Nanobody design against a putative DNA-binding protein

The target was a putative DNA-binding protein, and the sequence used may represent one domain of it. The site lay along a helix near its N-terminus and extended onto neighbouring loops and strand residues. The binder was a nanobody (VHH) of 113 residues.

Target sequence: MTTEELKYILLGLRNLTDENEIAEFKEAKSGYDFSKLGKYFSALSNEANLKGVPYAWLVFGIENKKHAIVGSQFRPKRKDLDSMKSEIANKTTNRITFIEIYELNEPEGRVVMFQIPSAPKGFPISFEGTITDETMKSFLL

Starting nanobody: DVQLQASGGGSVQAGGSLRLSCVASQNILSILAMGWYRQVPGSQRERVALIAAGEALYAGSVEGRFTISRDNAKNSIYLQMNNLKPEDSAVYYCRAINFALYWGQGTQVTVSS

Modelled complex:
């Protein structure tokens, strides 16, 4: 995927009406708690399955109200981003993990885009042995 | 998986126009970004146009002549091609960019001088 294609995917995400896509935006300017991230992975994966969509998205470097790019220094080294696939797999049901982790450097700041697979039909995804339900998902949002 | 079907190709003389259509097998509202690409035999595919959230990007060689558009009600994207040149002759493909593995079937465009 080229940089221009990533920019247009991000443009689409920032303009979602939340009809058929699951997207969560966090500033994560200086970092983000790994346990919270793992709970979002589980919640977003399970919600994508409930809504019948193939993917959900977690995006760092975007403020939540206007969806403006504010930038993130979450795991600034690429190898530390890449290691997240195995770190999440080690703590999830059936080792389900990110499809891909995209990094996009915009003039306004760095954006990190996590592509999260929909949970398998009939099999909710847990993180660290905990399944995040709709009530917990709403709280975490 | 999203299936995309490109159509509307054909033969036209230089200076003519064609409108390409791309119909998705799923509701395109879940598609974040879409593009048109073209390929001449023996060459790599080149990006012709992108569209997301009503904003478009064009290759320099087609800017001012081609227009990408999206019609959510018809579950389709279009490429309006005006003032066609022989160098625009190619197989044209549409793609849903957030589904990276899916190439629609191409449609042949042939522009004679």
């Amino acid at each position: 995927m080229t940089t221009e294609e990533l920019k247009y995917i991000l443009l689409g995400l920032r303009n979602l009406t939340d009809e058929n896509e699951i997207a969560e935006f966090k500033e994560a300017k200086s970092g983000y708690d790994f346990s919270k991230l793992g709970k979002y992975f589980s919640a977003l994966s399970n919600e994508a399955n409930l809504k019948g969509v193939p993917y959900a998205w977690l995006v760092f470097g975007i403020e939540n109200k206007k969806h403006a790019i504010v930038g993130s220094q979450f795991r600034p080294k690429r190898k530390d981003l890449d290691s997240m696939k195995s770190e999440i797999a080690n703590k999830t049901t059936n080792r389900i993990t990110f499809i891909e982790i995209y990094e996009l450097n915009e003039p306004e700041g760095r954006v990190v885009m996590f592509q999260i697979p929909s949970a398998p039909k009939g099999f909710p995804i847990s993180f660290e042995g905990t399944i995040t339900d709709e009530t917990m998902k709403s709280f975490l949002l | 998986d999203v299936q995309l079907q490109a159509s509307g190709g054909g033969s036209v003389q230089a200076g003519g126009s064609l409108r390409l259509s791309c119909v998705a097998s799923q509701n395109i509202l879940s598609i974040l970004a879409m593009g048109w690409y073209r390929q001449v035999p023996g060459s790599q595919r080149e990006r012709v146009a992108l569209i997301a959230a009503g904003e478009a990007l064009y290759a320099g060689s087609v800017e001012g002549r081609f227009t990408i558009s999206r019609d959510n009600a018809k579950n389709s994207i279009y490429l309006q091609m005006n003032n066609l040149k022989p160098e625009d002759s190619a197989v044209y493909y549409c793609r849903a960019i957030n589904f990276a593995l899916y190439w629609g079937q191409g449609t042949q465009v042939t522009v004679s001088s």

Residues are numbered sequentially along each chain, not by an antibody scheme. All structures and binding outcomes were computed, not measured.

In the starting model, the nanobody's CDR1 and CDR2 lay against the target helix around Y8, I9 and L11. Framework residues faced the target's acidic E4 and E5, and CDR3 reached from the helix to the target's P54 and Y55. Each round made one substitution in the best design so far, called the reference.

1. N98S shortened a polar side chain in CDR3, where the asparagine had rested against the target's I9. The variant was predicted to bind more avidly than the starting design and became the reference. S98 made backbone hydrogen bonds with the target's Y55 and W57. In CDR2, A53 gained contact with the target's L11 and A56 formed a backbone hydrogen bond to its Y8, while L32 in CDR1 drew away from the target's G12 and L13. The smaller residue probably let CDR3 settle closer to the target strand.

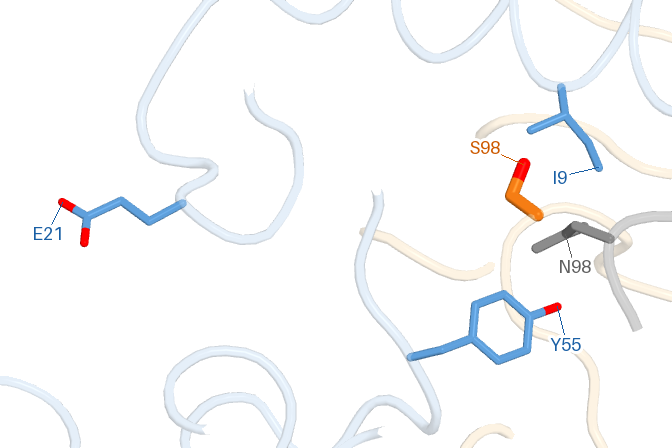
N98S near the target's I9, E21 and Y55, with the old side chain in gray, the new one in orange and target residues in blue. Here and below, any dashes link polar atoms that lie close in one sampled model; the text counts only contacts that most of the models share.

2. E55R reversed the charge of a CDR2 residue that lay against the target's L11. According to the model, the mutant should bind about as well as the reference, so E55 was kept. Arginine touched the same leucine. Both side chains can offer their aliphatic stems to a hydrophobic neighbour, which suggested that the charge at the tip mattered little here.

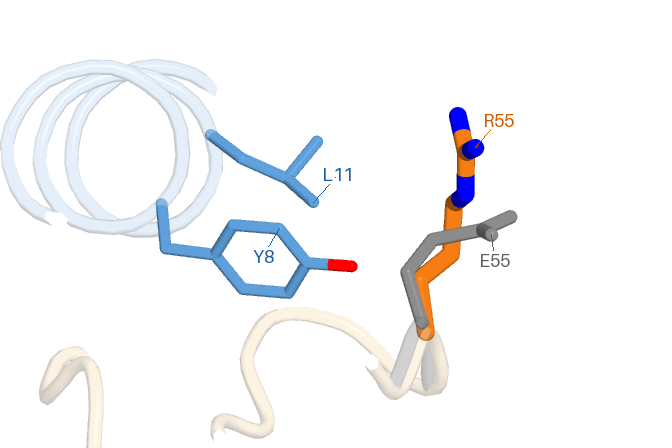
E55R beside the target's Y8 and L11.

3. F99R replaced a CDR3 phenylalanine that sat among the target's I22, V53, P54, Y55 and W57 and made a backbone hydrogen bond to that Y55. The prediction placed it far below the reference, and it was discarded. The model could not place the variant on the target with confidence, so no new contacts could be read. A likely explanation was that this largely hydrophobic patch suited an aromatic ring and offered little to offset burying a charge.

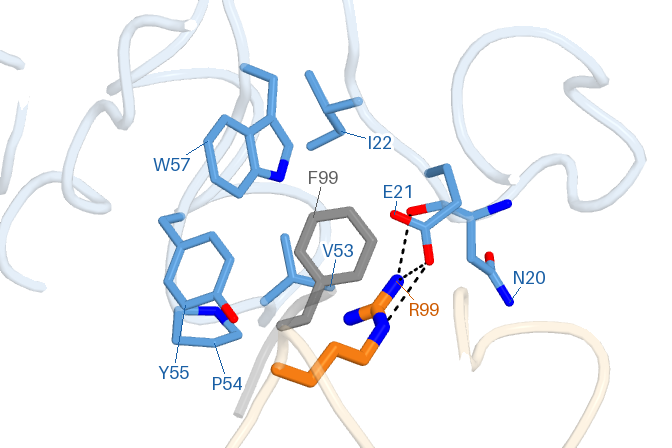
F99R with the target's I22, V53, P54, Y55 and W57 among the surrounding residues.

4. A100G removed the methyl group from a CDR3 residue that made a backbone hydrogen bond to the target's Y55. In the prediction, the variant seemed to bind more strongly than the reference, and it was carried forward alongside N98S. G100 kept the hydrogen bond. The binder's L32 regained the target's G12 and L13, and framework R47 formed a salt bridge with the target's E5. In exchange, the binder's A33, L50 and I97 lost contact with the target's I9, E4 and E5, respectively. Glycine tolerates backbone angles that alanine disfavors, so it may have eased the fit of the loop.

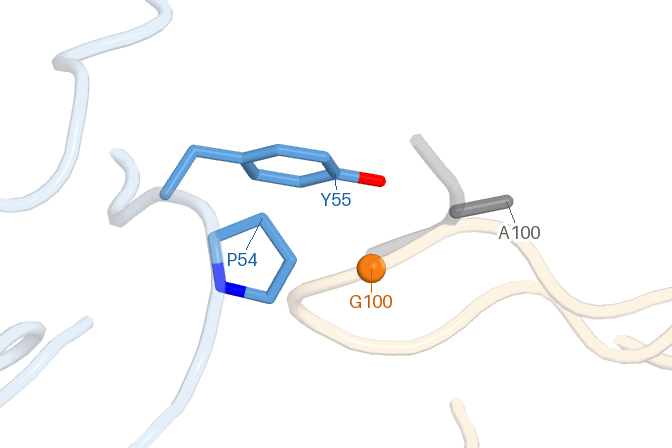
A100G next to the target's P54 and Y55.

5. L57R put a positive charge in CDR2, where leucine had packed against the target's E4 and Y8. The result was a far poorer predicted binder than the reference, and L57 stayed. Arginine touched both residues and added a salt bridge with E4. However, the binder's R47 lost its salt bridge with the target's E5, and A56 lost its backbone hydrogen bond to the target's Y8. The new ion pair apparently did not compensate for disturbing its neighbours, and leucine may have been the better partner for the tyrosine ring.

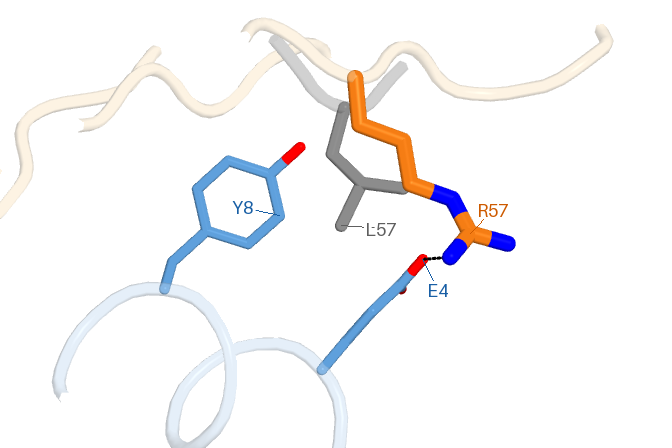
L57R against the target's E4 and Y8.

6. L32D introduced a short acidic side chain in CDR1, in place of a leucine that covered the target's G12, L13 and L16. The variant was expected to bind less avidly than the reference and was dropped. D32 made no lasting contact with the target. CDR3 also rearranged: I97 gained contact with the target's E5 and a backbone hydrogen bond to its Y55, while S98 exchanged its backbone hydrogen bond to Y55 for one to the target's W57. The binder's R47 and R95 both lost their salt bridges with E5. A carboxylate was probably a poor match for the nonpolar surface that leucine had filled.

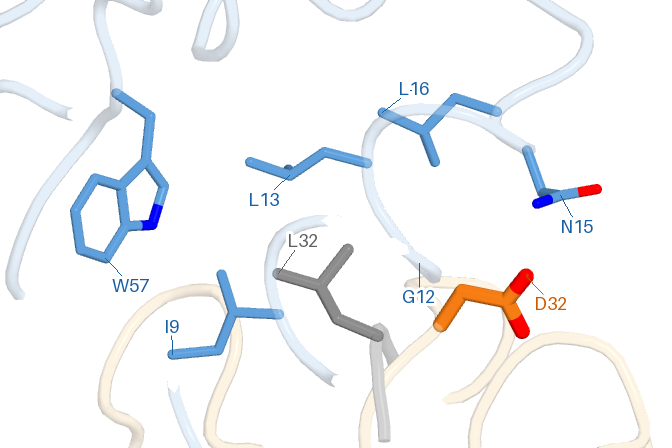
L32D facing the target's G12, L13 and L16, with I9, N15 and W57 nearby.

7. A56T added a branched, hydroxyl-bearing side chain to a CDR2 residue whose contact was a backbone hydrogen bond to the target's Y8. The mutant was predicted to bind much as the reference did and was not adopted. T56 preserved the bond, although the binder's A52 no longer touched the target's L11. An interaction made through the backbone plausibly depended little on which of these small side chains was present.

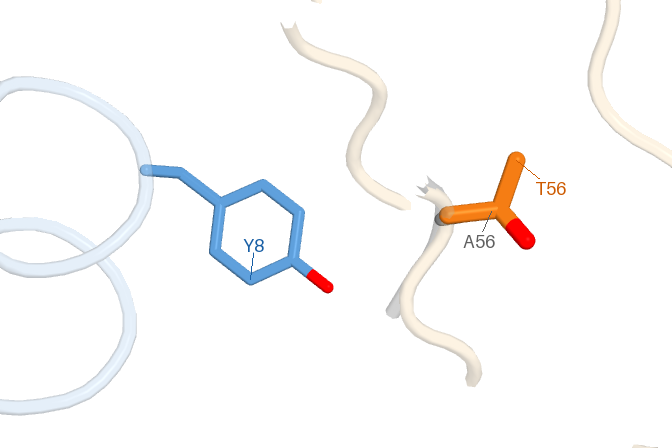
A56T beside the target's Y8.

8. L50F enlarged a CDR2 leucine that rested on the target's E5 and Y8. Modelling against the target put it far below the reference, so leucine was retained. F50 touched the same residues, and L101 in CDR3 gained contact with the target's Y55. These contacts did not explain the drop. One possibility was that the position required leucine's particular size and shape, which a flat, rigid ring could not reproduce.

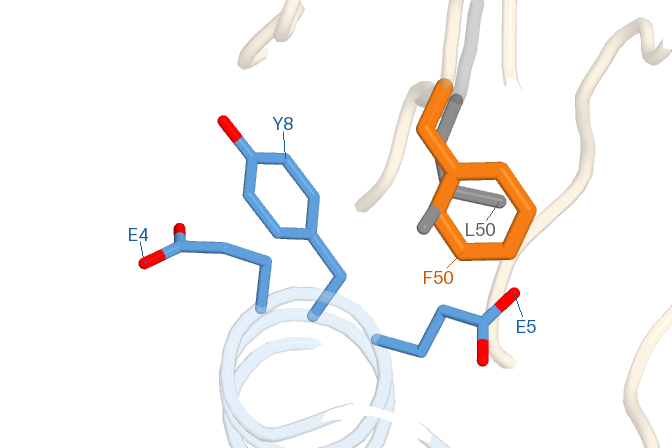
L50F with the target's E4, E5 and Y8.

9. A53F placed a large aromatic group in CDR2, where alanine had touched the target's L11 and N15. The modelled variant appeared to bind much less strongly than the reference and was set aside. Phenylalanine had the same partners as alanine, so the contacts gave no clear cause. The loop may already have been too close to the helix to accommodate a ring comfortably.

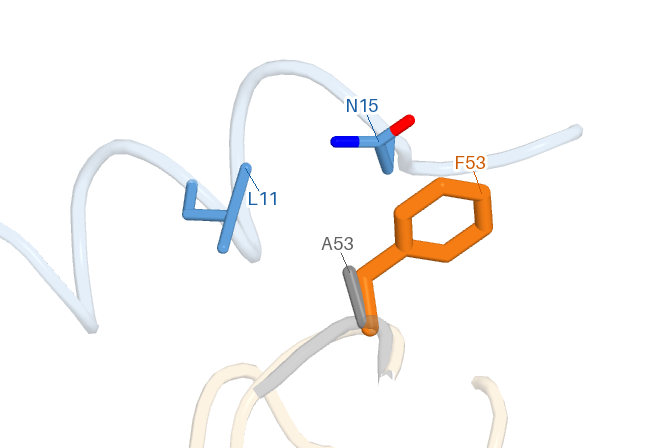
A53F against the target's L11 and N15.

10. A52Y replaced the adjacent CDR2 alanine, which was tucked against the target's Y8 and L11. It was predicted to be a far poorer binder than the reference, and A52 was kept. No reliable bound arrangement emerged for this variant. Tyrosine probably needed more room than the space against the helix allowed, in line with the result for the neighbouring position.

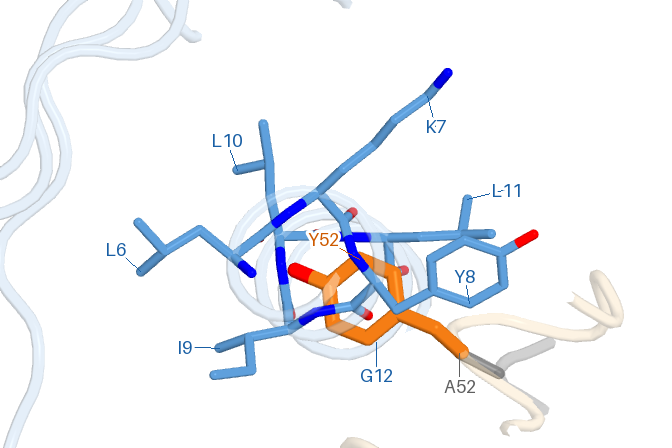
A52Y laid onto the earlier design's pose, with the target's L6 to G12, including Y8 and L11.

11. R95Y exchanged the arginine at the base of CDR3, which formed a salt bridge with the target's E5, for an uncharged aromatic residue. The variant was computed to bind about as well as the reference, which remained unchanged. Y95 had no consistent partner on the target. The binder's S30 gained a hydrogen bond to the target's N20, while L50 lost contact with the target's E5 and S98 lost its backbone hydrogen bond to the target's Y55. The salt bridge thus seemed dispensable, perhaps because the binder's Y37 and R47 also engaged E5.

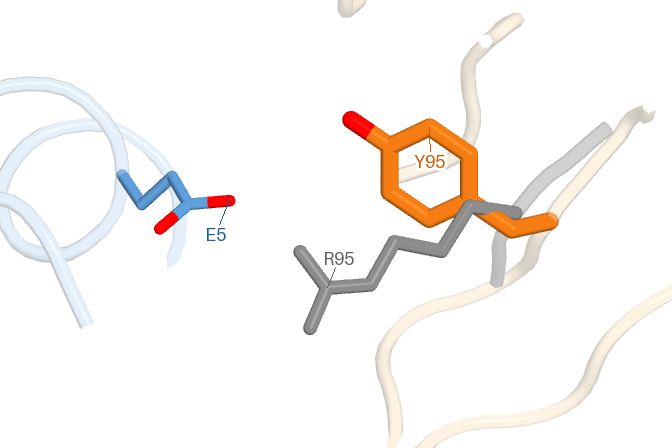
R95Y near the target's E5.

12. L32M substituted an unbranched hydrophobic side chain for the CDR1 leucine on the target's G12, L13 and L16. By the model's estimate, the mutant should bind far less avidly than the reference, and it was not kept. M32 held on to G12 and L13 but reached the target's W57 instead of L16, which the binder's F99 now touched. This modest reshuffle did not readily account for so large a loss. Together with L32D, it suggested that leucine's branched shape mattered as well as its hydrophobicity.

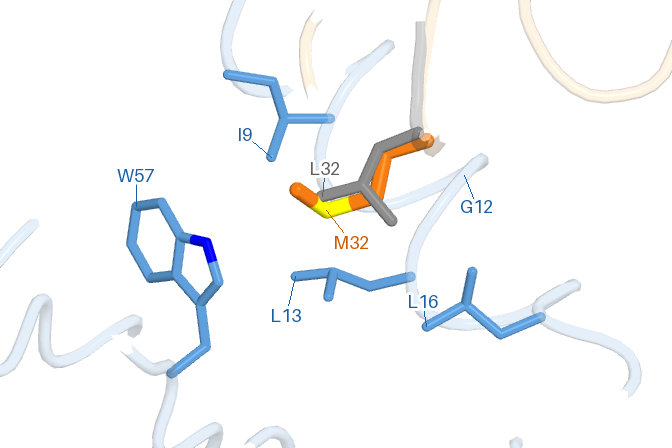
L32M among the target's I9, G12, L13, L16 and W57.

13. L50S put a small polar residue in place of the CDR2 leucine lying on the target's E5 and Y8. Its predicted binding fell far below that of the reference, and the substitution was discarded. The model found no dependable way to seat it on the target. Serine probably left a gap beside the target's Y8. With both a larger and a smaller replacement faring badly, this position appeared to need a closely fitted nonpolar side chain.

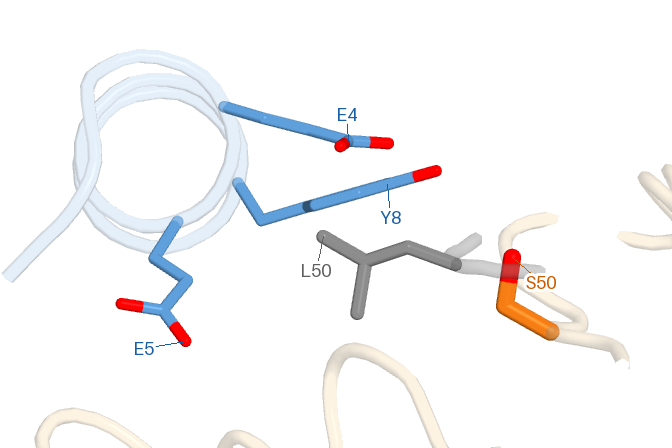
L50S with the target's E4, E5 and Y8.

14. I97F introduced an aromatic ring in CDR3, where isoleucine had touched only the target's I9. The variant seemed, in the prediction, to bind more strongly than the reference and replaced it, retaining N98S and A100G. F97 kept I9 and extended to the target's M1 and E5. The binder's L50 regained the target's E4 and L101 met the target's Y55, while R47 lost its salt bridge with E5. There was apparently room near the start of the helix for a ring to cover more surface.

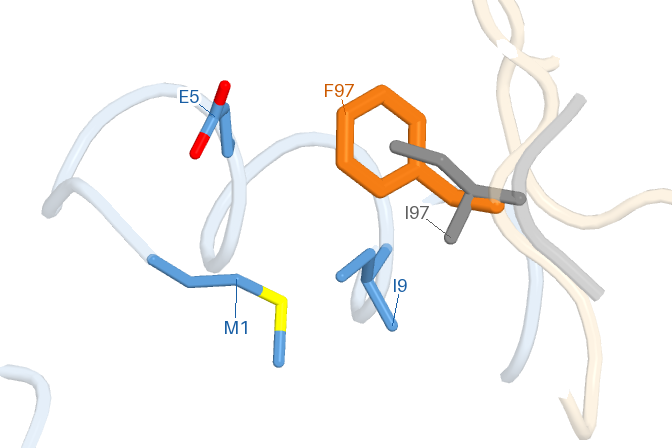
I97F against the target's M1, E5 and I9.

15. A56T was tested again, now with F97 present, at the CDR2 alanine that still made a backbone hydrogen bond to the target's Y8. Its predicted binding was on par with the reference, so alanine stayed. T56 maintained the bond, and the binder's E55 gained contact with that same tyrosine. The repeated result supported the inference that the backbone did the work at this position.

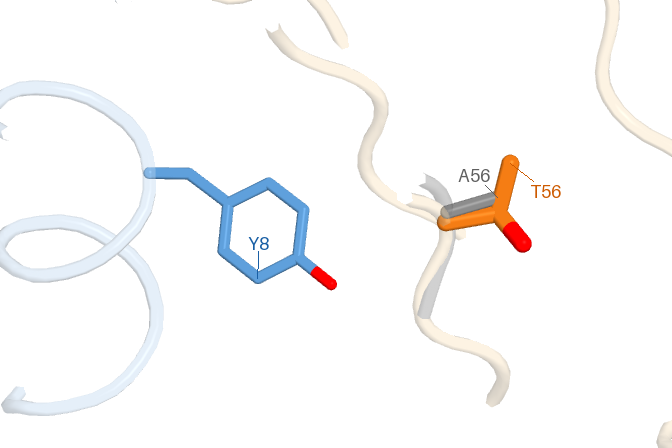
A56T beside the target's Y8.

The best design carried N98S, A100G and I97F, all in CDR3. It was predicted to bind far better than the starting nanobody, and its interface was modelled with confidence.

Final nanobody: DVQLQASGGGSVQAGGSLRLSCVASQNILSILAMGWYRQVPGSQRERVALIAAGEALYAGSVEGRFTISRDNAKNSIYLQMNNLKPEDSAVYYCRAFSFGLYWGQGTQVTVSS

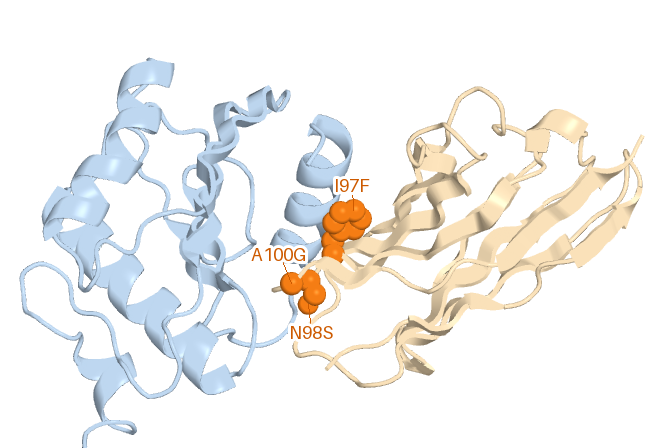
The final complex, with the target in pale blue, the binder in pale orange and the side chains that differ from the start as orange spheres.

Against the target helix, the predictions favored closely fitted nonpolar side chains. These were leucine at binder position 32 over the target's G12, L13 and L16, leucines at 50 and 57 around its Y8, and alanines at 52 and 53 beside its L11. In CDR3, they favored phenylalanine at 97 across the target's M1, E5 and I9, and at 99 in the patch formed by its L13, I22, A23, V53 and W57. Small residues at 98 and 100 suited a loop that met the target's Y55 through backbone hydrogen bonds.

The binder's Y37, R47 and R95 provided polar partners for the target's E4 and E5, but salt bridges were a poor guide to predicted binding. Binder positions 55, 56 and 95 tolerated the replacements tried. The predictions argued against charge at 32, 57 or 99, aromatic bulk at 50, 52 or 53, serine at 50, and even the seemingly conservative methionine at 32.